Engineer: The site features a phenylalanine set between a serine and a pair of lysines. It belongs to Avd, an archaeal diversity-generating retroelement protein, and our binder is an antibody Fv.

Target: MLFDLKLYKETYNFLLYIYPEINKFPKSDKYSLGEDIKKTTISLMSNIVLFSKHNENTLKEADKNLELLRIYIRLSFDLKIISFKKYEVISRQLNDIGNLLGGLLKQKI

Starting Fv: VH: QVQLVQSGAEVKKPGASVKVSCKASGYTFTGYFIHWVRQAPGQRLEWMGDIDPGNGETGYNQKFKGRVTITRDTSASTAYMELSSLRSEDTAVYYCARHGDNDEWSWGQGTLVTVSS VL: DIVMTQSPLSLPVTPGEPASISCRSRQSFGDPSMSLLFAWYLQKPGQSPQLLIYKVSDRFSGVPDRFSGSGSGTDFTLKISRVEAEDVGVYYCFQLMQDPYTFGGGTKLEIK

Folding the sequences together gives this model.
Amino acid sequence: MLFDLKLYKETYNFLLYIYPEINKFPKSDKYSLGEDIKKTTISLMSNIVLFSKHNENTLKEADKNLELLRIYIRLSFDLKIISFKKYEVISRQLNDIGNLLGGLLKQKI
Amino acid sequence: QVQLVQSGAEVKKPGASVKVSCKASGYTFTGYFIHWVRQAPGQRLEWMGDIDPGNGETGYNQKFKGRVTITRDTSASTAYMELSSLRSEDTAVYYCARHGDNDEWSWGQGTLVTVSS
Amino acid sequence: DIVMTQSPLSLPVTPGEPASISCRSRQSFGDPSMSLLFAWYLQKPGQSPQLLIYKVSDRFSGVPDRFSGSGSGTDFTLKISRVEAEDVGVYYCFQLMQDPYTFGGGTKLEIK
């Protein structure tokens, strides 16, 4: 049920991908921008769980979390913390999550 | 610091396969993409494909799709490129390269593969 | 595929003289809101390619300041203000924005 939700699975896989990448950040960025990325991803996951398991109206908050993540990842690239190749891979993962989230948001209207 | 050491030169007959290794050192192997590039005598450099060693995901130049397989062994910090159904025009030097954080590449020494009958 | 066309194909230069190498793509590529990942490599005889310039104009560590890169859109240029004997080899442009990644045909720089 929760683990069968594709949005949940893709978001969890993103967590598994991004945590090692953040651990490689320079120390000053790891505990600032890197921490914001972790917190916002966890918030995204929490909002998906609350929607799915507790029937809470949290999908718009999840969409806000995703918008912030796109900005943080672009900033990580612009600050030369991550390569373009890594930025491209991460951006594709966030786009996949966004497509799934957008589909659910349309159903709720 | 960053070092990529490739396997030695190979001589193959048409129709055979070749597998070139690329042993990485001086960095966290799983954190950086590895690219494969070849250069036939007197020709331009040609990108063949890449691998994310962390999860094993690959991307290939369509020109080589179906004949090239890129793999890795994380316990040995080694990437591999295998090219099948070899032809004489596959005679080239084959390079691996590490994709650094600032988009710079660090190259291996190259491996000459000669395909002749 | 993005075809990268270099000119000239052969560039004989007297030591101490400037050199200029052009690279042109048939069409613009990459996201216009992002830095273009465009690089120049030198390949000396019998050696692996050496990075000279990345991100259009950034010199790689240890590259002398007589090397400079510029360009935008479809047109890119590598300049050497004063050619030295160790600069001989084949120069390649390279784009890293759009799969498949592609190299130019090369420009052979020779001492005259």

Analyst: That is target F84. Numbering runs sequentially along each chain; binder residues are marked heavy or light, and the rest are the target's. All structures and binding changes here are predictions, not measurements.

Engineer: Take heavy H99->T + light M34->F. The histidine rests on K85, the methionine on F77, F84 and Y87. Does this candidate gain or lose affinity?

Analyst: It is predicted to lose heavily, with no reliable pose. A rigid ring may fit that aromatic cluster poorly, or threonine may fall short of K85; either mutation could be responsible.

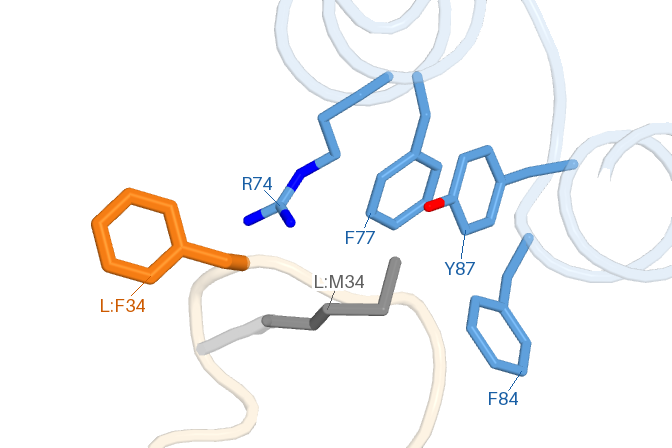
Light M34->F on the earlier pose, with R74, F77, F84 and Y87; old side chains are gray, new ones orange and target residues blue. Dashes in these pictures mark polar contacts in a single prediction; the text goes by what most predictions agree on, which may be fewer bonds.

Engineer: Assume light K55->P, where the lysine sits near K80. Is binding predicted to drop?

Analyst: No, to rise sharply, making this the incumbent. Proline only grazes K80, so relief of repulsion between lysines is the likely benefit. Light D58 loses its salt bridge to K80, while heavy D101 gains one to K24.

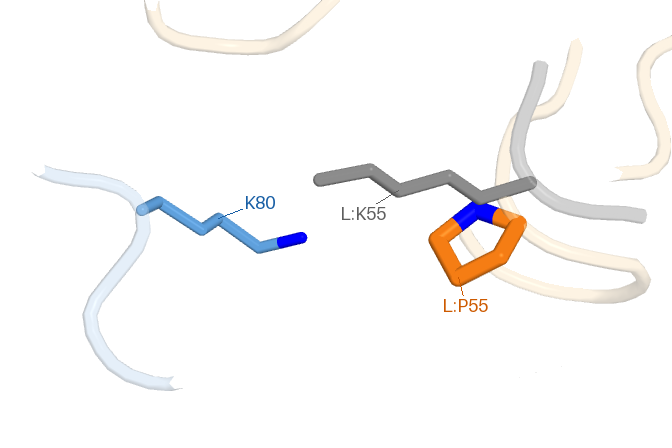
Light K55->P beside K80.

Engineer: Heavy D101 also makes a backbone hydrogen bond with S83, and light S33 makes one to R74. After heavy D101->P + light S33->Y, is binding more or less avid?

Analyst: Much less, the prediction says. Proline keeps the S83 bond but cannot pair with K24, tyrosine hardly meets R74, and heavy D52 loses its hydrogen bond to Y17. The missing polar contacts probably add up.

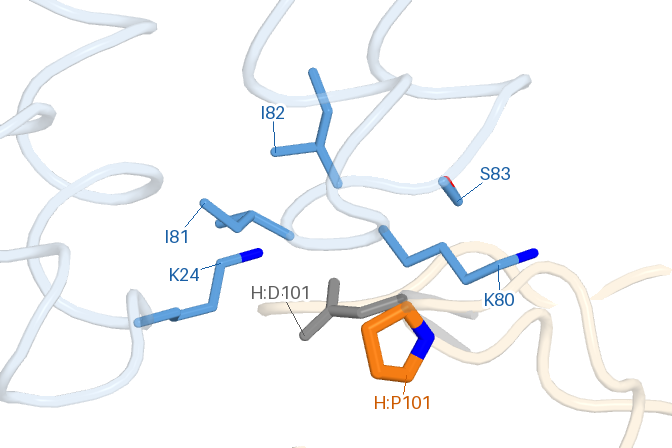
Heavy D101->P with K24, K80, I81, I82 and S83.

Engineer: Does heavy H99->Q, replacing the ring against K85, gain or lose affinity?

Analyst: The computed loss is large. Glutamine lies against S83 instead, and heavy D101 picks up I81. Histidine's flat ring seems to support the lysine in a way a flexible amide cannot.

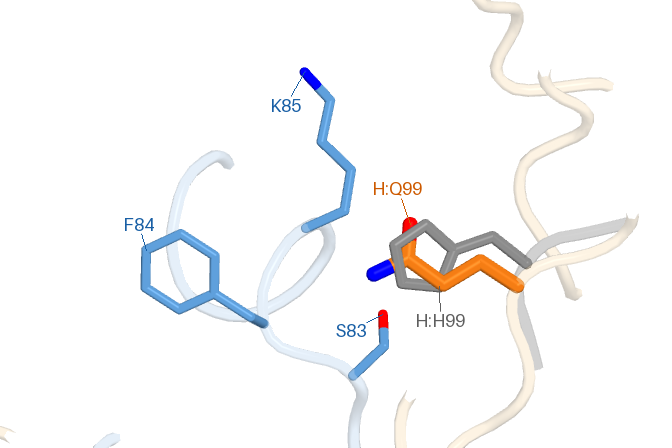
Heavy H99->Q with S83, F84 and K85.

Engineer: Heavy F33 covers K85, K86 and V89; light Y54, in the framework, just brushes F84. With heavy F33->L + light Y54->F, should binding drop?

Analyst: Yes, steeply in the model, and no dependable pose emerges. I suspect the loss of the broad heavy F33 ring, though the missing tyrosine hydroxyl could matter too.

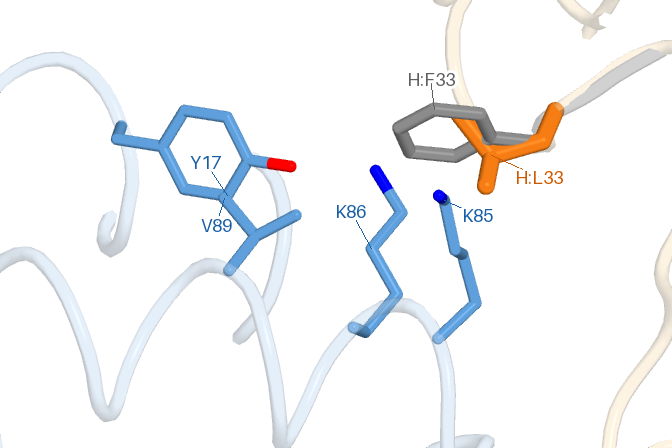
Heavy F33->L on the earlier pose, with Y17, K85, K86 and V89.

Engineer: Heavy N55 scarcely reaches Y17, and light P55 scarcely reaches K80. Is heavy N55->T + light P55->Y more or less avid?

Analyst: More avid, by prediction, and it becomes the incumbent. Threonine settles against Y17, tyrosine lies along K80, and light S35 gains a hydrogen bond to K80. Both mutations fill out marginal contacts, so neither gets sole credit.

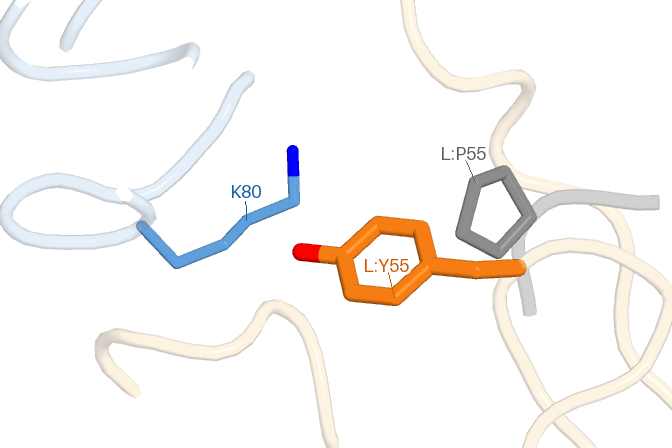
Light P55->Y beside K80.

Engineer: Light S35 also touches F77, and light L37 meets F77 and F84. Tell me how light S35->T + light L37->Y changes affinity.

Analyst: Predicted affinity falls. Threonine keeps F77 but drops the K80 bond, and tyrosine finds no stable contact, perhaps being too large for leucine's space. Heavy G31 loses a backbone bond to K86. New links from light D58 to K80 and light Y101 to E88 apparently cannot compensate.

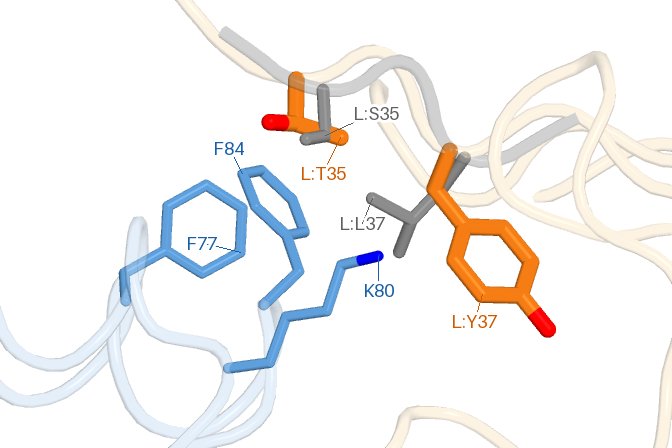
Light S35->T + light L37->Y with F77, K80 and F84.

Engineer: Assume heavy E57->P + heavy D103->E. The glutamate skims R92; the aspartate sits against S83 and F84 and hydrogen-bonds to the F84 backbone. Is a drop predicted?

Analyst: Yes. Proline makes no lasting contact. The new glutamate keeps the backbone bond and S83 but stops packing against F84, suggesting aspartate's shorter reach fits better. K80 also trades its light S35 bond for a salt bridge with light D58.

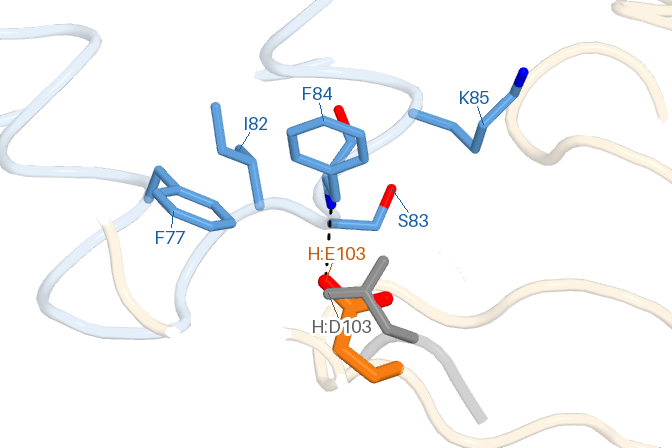
Heavy D103->E with F77, I82, S83, F84 and K85.

Engineer: Heavy Y32 lies against K24, as light Y55 does against K80. After heavy Y32->D + light Y55->D, is binding more or less avid?

Analyst: Less, as modelled. Each aspartate forms a salt bridge with its lysine, and heavy D103 adds another to K80, but the light S35 bond goes. Exposed charge pairs must compete with water, and may be worth less than rings covering the lysines' hydrocarbon stems.

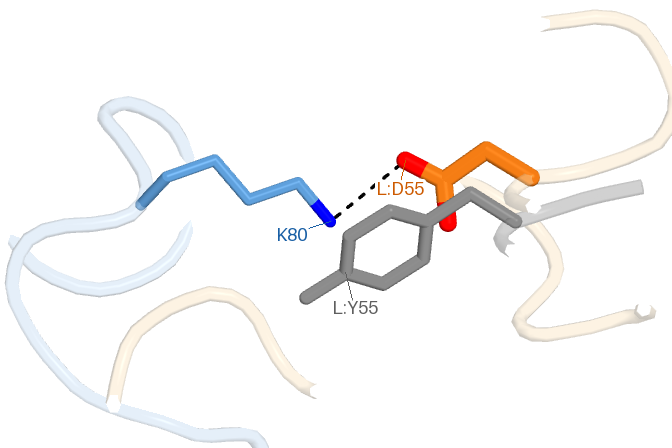
Light Y55->D beside K80.

Engineer: Heavy N102 is only just in touch with K80. Does heavy N102->R gain or lose affinity?

Analyst: Neither; predicted affinity is about level, so the incumbent stays. Arginine packs against K80, but light S35 loses its bond there, light M34 leaves R74, and light L37 leaves F77. The changes plausibly cancel.

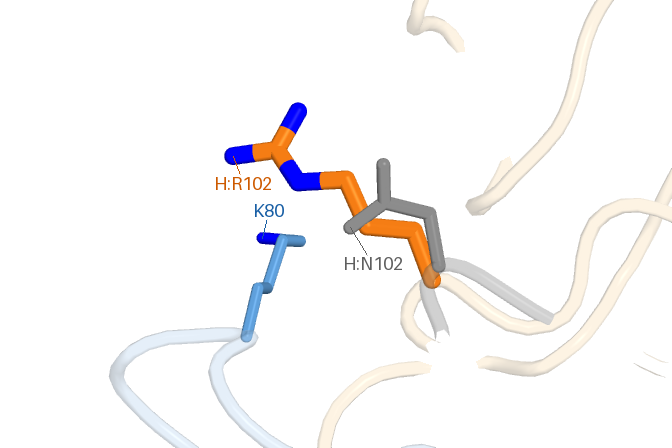
Heavy N102->R beside K80.

Engineer: Assume heavy H99->Q in the present incumbent, where the histidine still meets K85. Is binding predicted to drop?

Analyst: Yes, severely, and this time the pose is unresolved. The contacts added around Y17 and K80 do not seem to make the histidine dispensable.

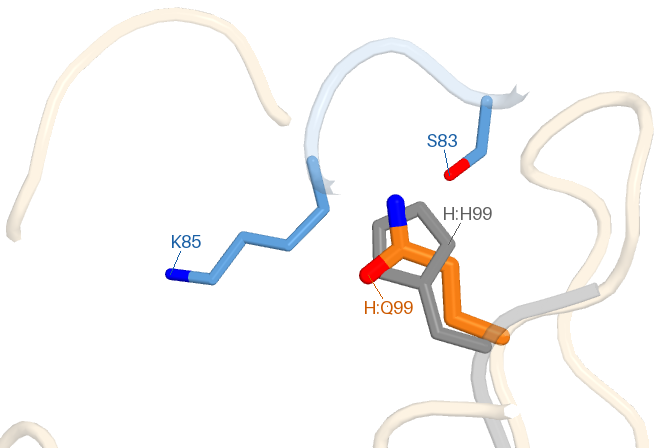
Heavy H99->Q with S83 and K85.

Engineer: Light M34 nestles among R74, F77, F84 and Y87, with light Y55 on K80. Is light M34->I + light Y55->K more or less avid?

Analyst: Far less, computationally, with no trustworthy pose. Lysine restores a positive charge near K80, and branched isoleucine may not bend into the cluster as methionine does. Their effects cannot be separated.

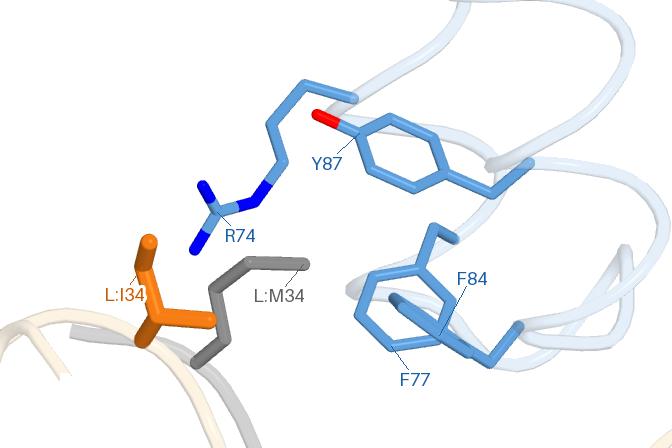
Light M34->I with R74, F77, F84 and Y87.

Engineer: Heavy G54 has no consistent target contact. Does heavy G54->Q gain or lose affinity?

Analyst: It is predicted to gain, and takes over as incumbent. Glutamine packs against Y17, joining heavy D52 and heavy T55. It probably covers tyrosine surface that glycine, lacking a side chain, leaves open.

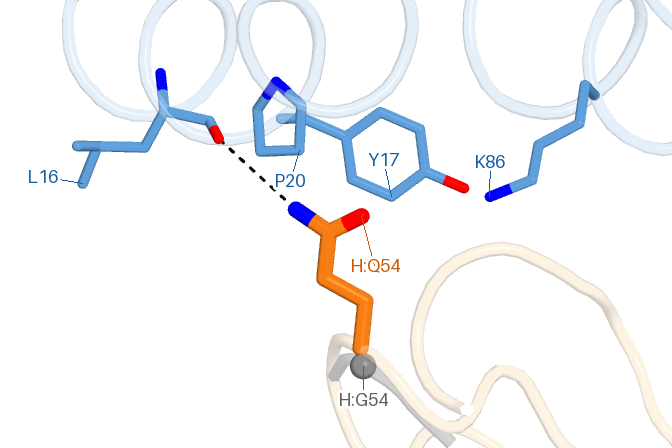
Heavy G54->Q with L16, Y17, P20 and K86.

Engineer: Assume heavy H99->F + light Y55->H, exchanging the rings on K85 and K80. Should binding drop?

Analyst: Yes, the expected drop is large, and the model settles on no convincing pose. Histidine's size or polar nitrogens may matter at heavy 99, but the smaller ring at light 55 could also be the cause.

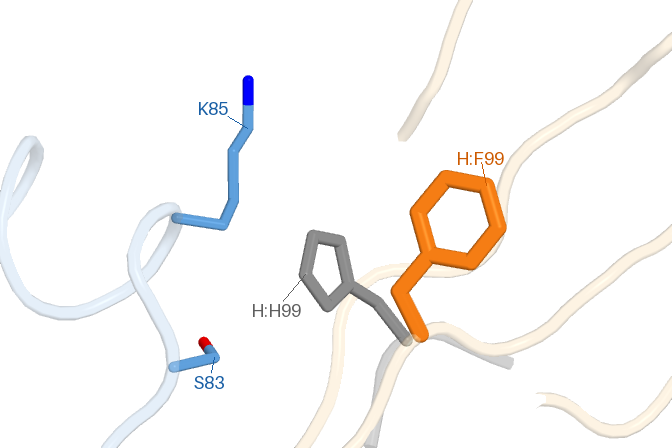
Heavy H99->F on the earlier pose, with S83 and K85.

Engineer: Heavy G31 makes backbone hydrogen bonds to K24 and K86. After heavy G31->L, is binding more or less avid?

Analyst: Apparently neither; the prediction barely moves, and glycine stays. Leucine keeps the K86 bond and leans on P20 and K24, but the K24 hydrogen bond disappears, which may offset the added packing.

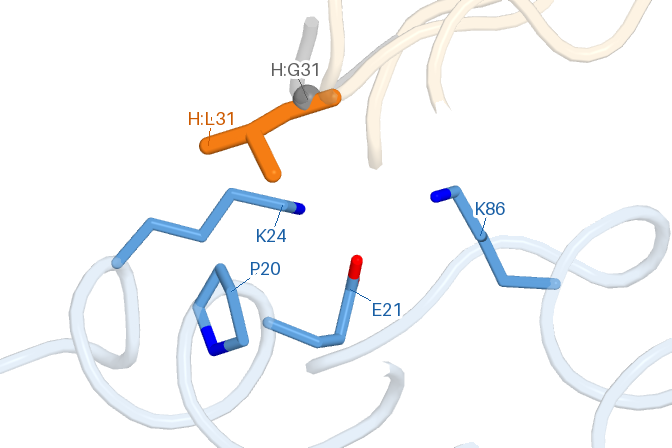
Heavy G31->L with P20, E21, K24 and K86.

Engineer: Heavy F33 spans K85, K86 and V89, while light L96 grazes F84. Does heavy F33->L + light L96->I gain or lose affinity?

Analyst: It loses predicted affinity. Leucine holds both lysines but misses V89, and isoleucine still only grazes F84. Light S33 loses its R74 bond and light M34 loses F77, although heavy D103 gains a bond to the K85 backbone and heavy D101 escapes the like charge of E21. The ring's reach again looks useful, though neither candidate isolates it.

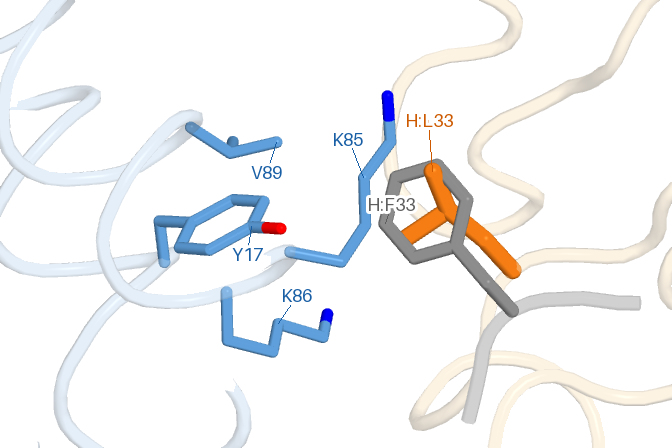
Heavy F33->L with Y17, K85, K86 and V89.

Engineer: Assume light Y55->I alone, replacing the ring along K80. Is binding predicted to drop?

Analyst: Yes, greatly. The pose shifts, with isoleucine against F77 and F84. Heavy G31 loses its K24 bond, light S33 its R74 bond, and light M34 its F77 contact. The new hydrophobic contact seems to come at the expense of the wider fit.

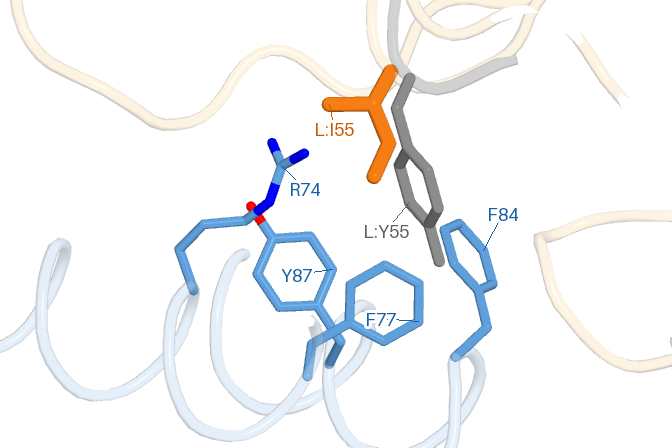
Light Y55->I, with the old binder laid onto the new pose, beside R74, F77, F84 and Y87.

Engineer: Which design comes out best overall?

Analyst: The one carrying heavy G54->Q + heavy N55->T + light K55->Y. Its modelled interface is confident, and its predicted binding is far better than the start's.

Final Fv: VH: QVQLVQSGAEVKKPGASVKVSCKASGYTFTGYFIHWVRQAPGQRLEWMGDIDPQTGETGYNQKFKGRVTITRDTSASTAYMELSSLRSEDTAVYYCARHGDNDEWSWGQGTLVTVSS VL: DIVMTQSPLSLPVTPGEPASISCRSRQSFGDPSMSLLFAWYLQKPGQSPQLLIYYVSDRFSGVPDRFSGSGSGTDFTLKISRVEAEDVGVYYCFQLMQDPYTFGGGTKLEIK

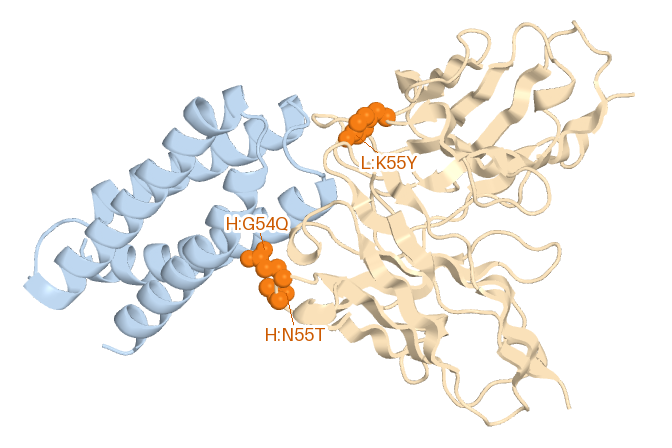
The final complex, target pale blue and binder pale orange, with side chains that differ from the start as orange spheres.

Engineer: What does this target want from a binder?

Analyst: The predictions favor nonpolar, non-aromatic side chains around F77, F84 and Y87, supplied by light M34, light L37 and light M97. Heavy D101 and heavy D103 bond to the S83 and F84 backbone, with heavy D101 also pairing with K24. K85 takes a salt bridge from heavy D50 and a hydrogen bond from light Y101.

They also favor rings against the lysines: histidine at heavy 99 on K85, phenylalanine at heavy 33 across K85, K86 and V89, and tyrosines at heavy 32 on K24 and light 55 on K80. Y17 suits neutral polar side chains that pack against it, as at heavy 54 and 55.

They argue against lysine or isoleucine at light 55, replacing heavy H99, and trading both tyrosines for aspartates. Changes at light 34, light 37, heavy 33 and heavy 103 also look risky, though that evidence comes only from paired mutations.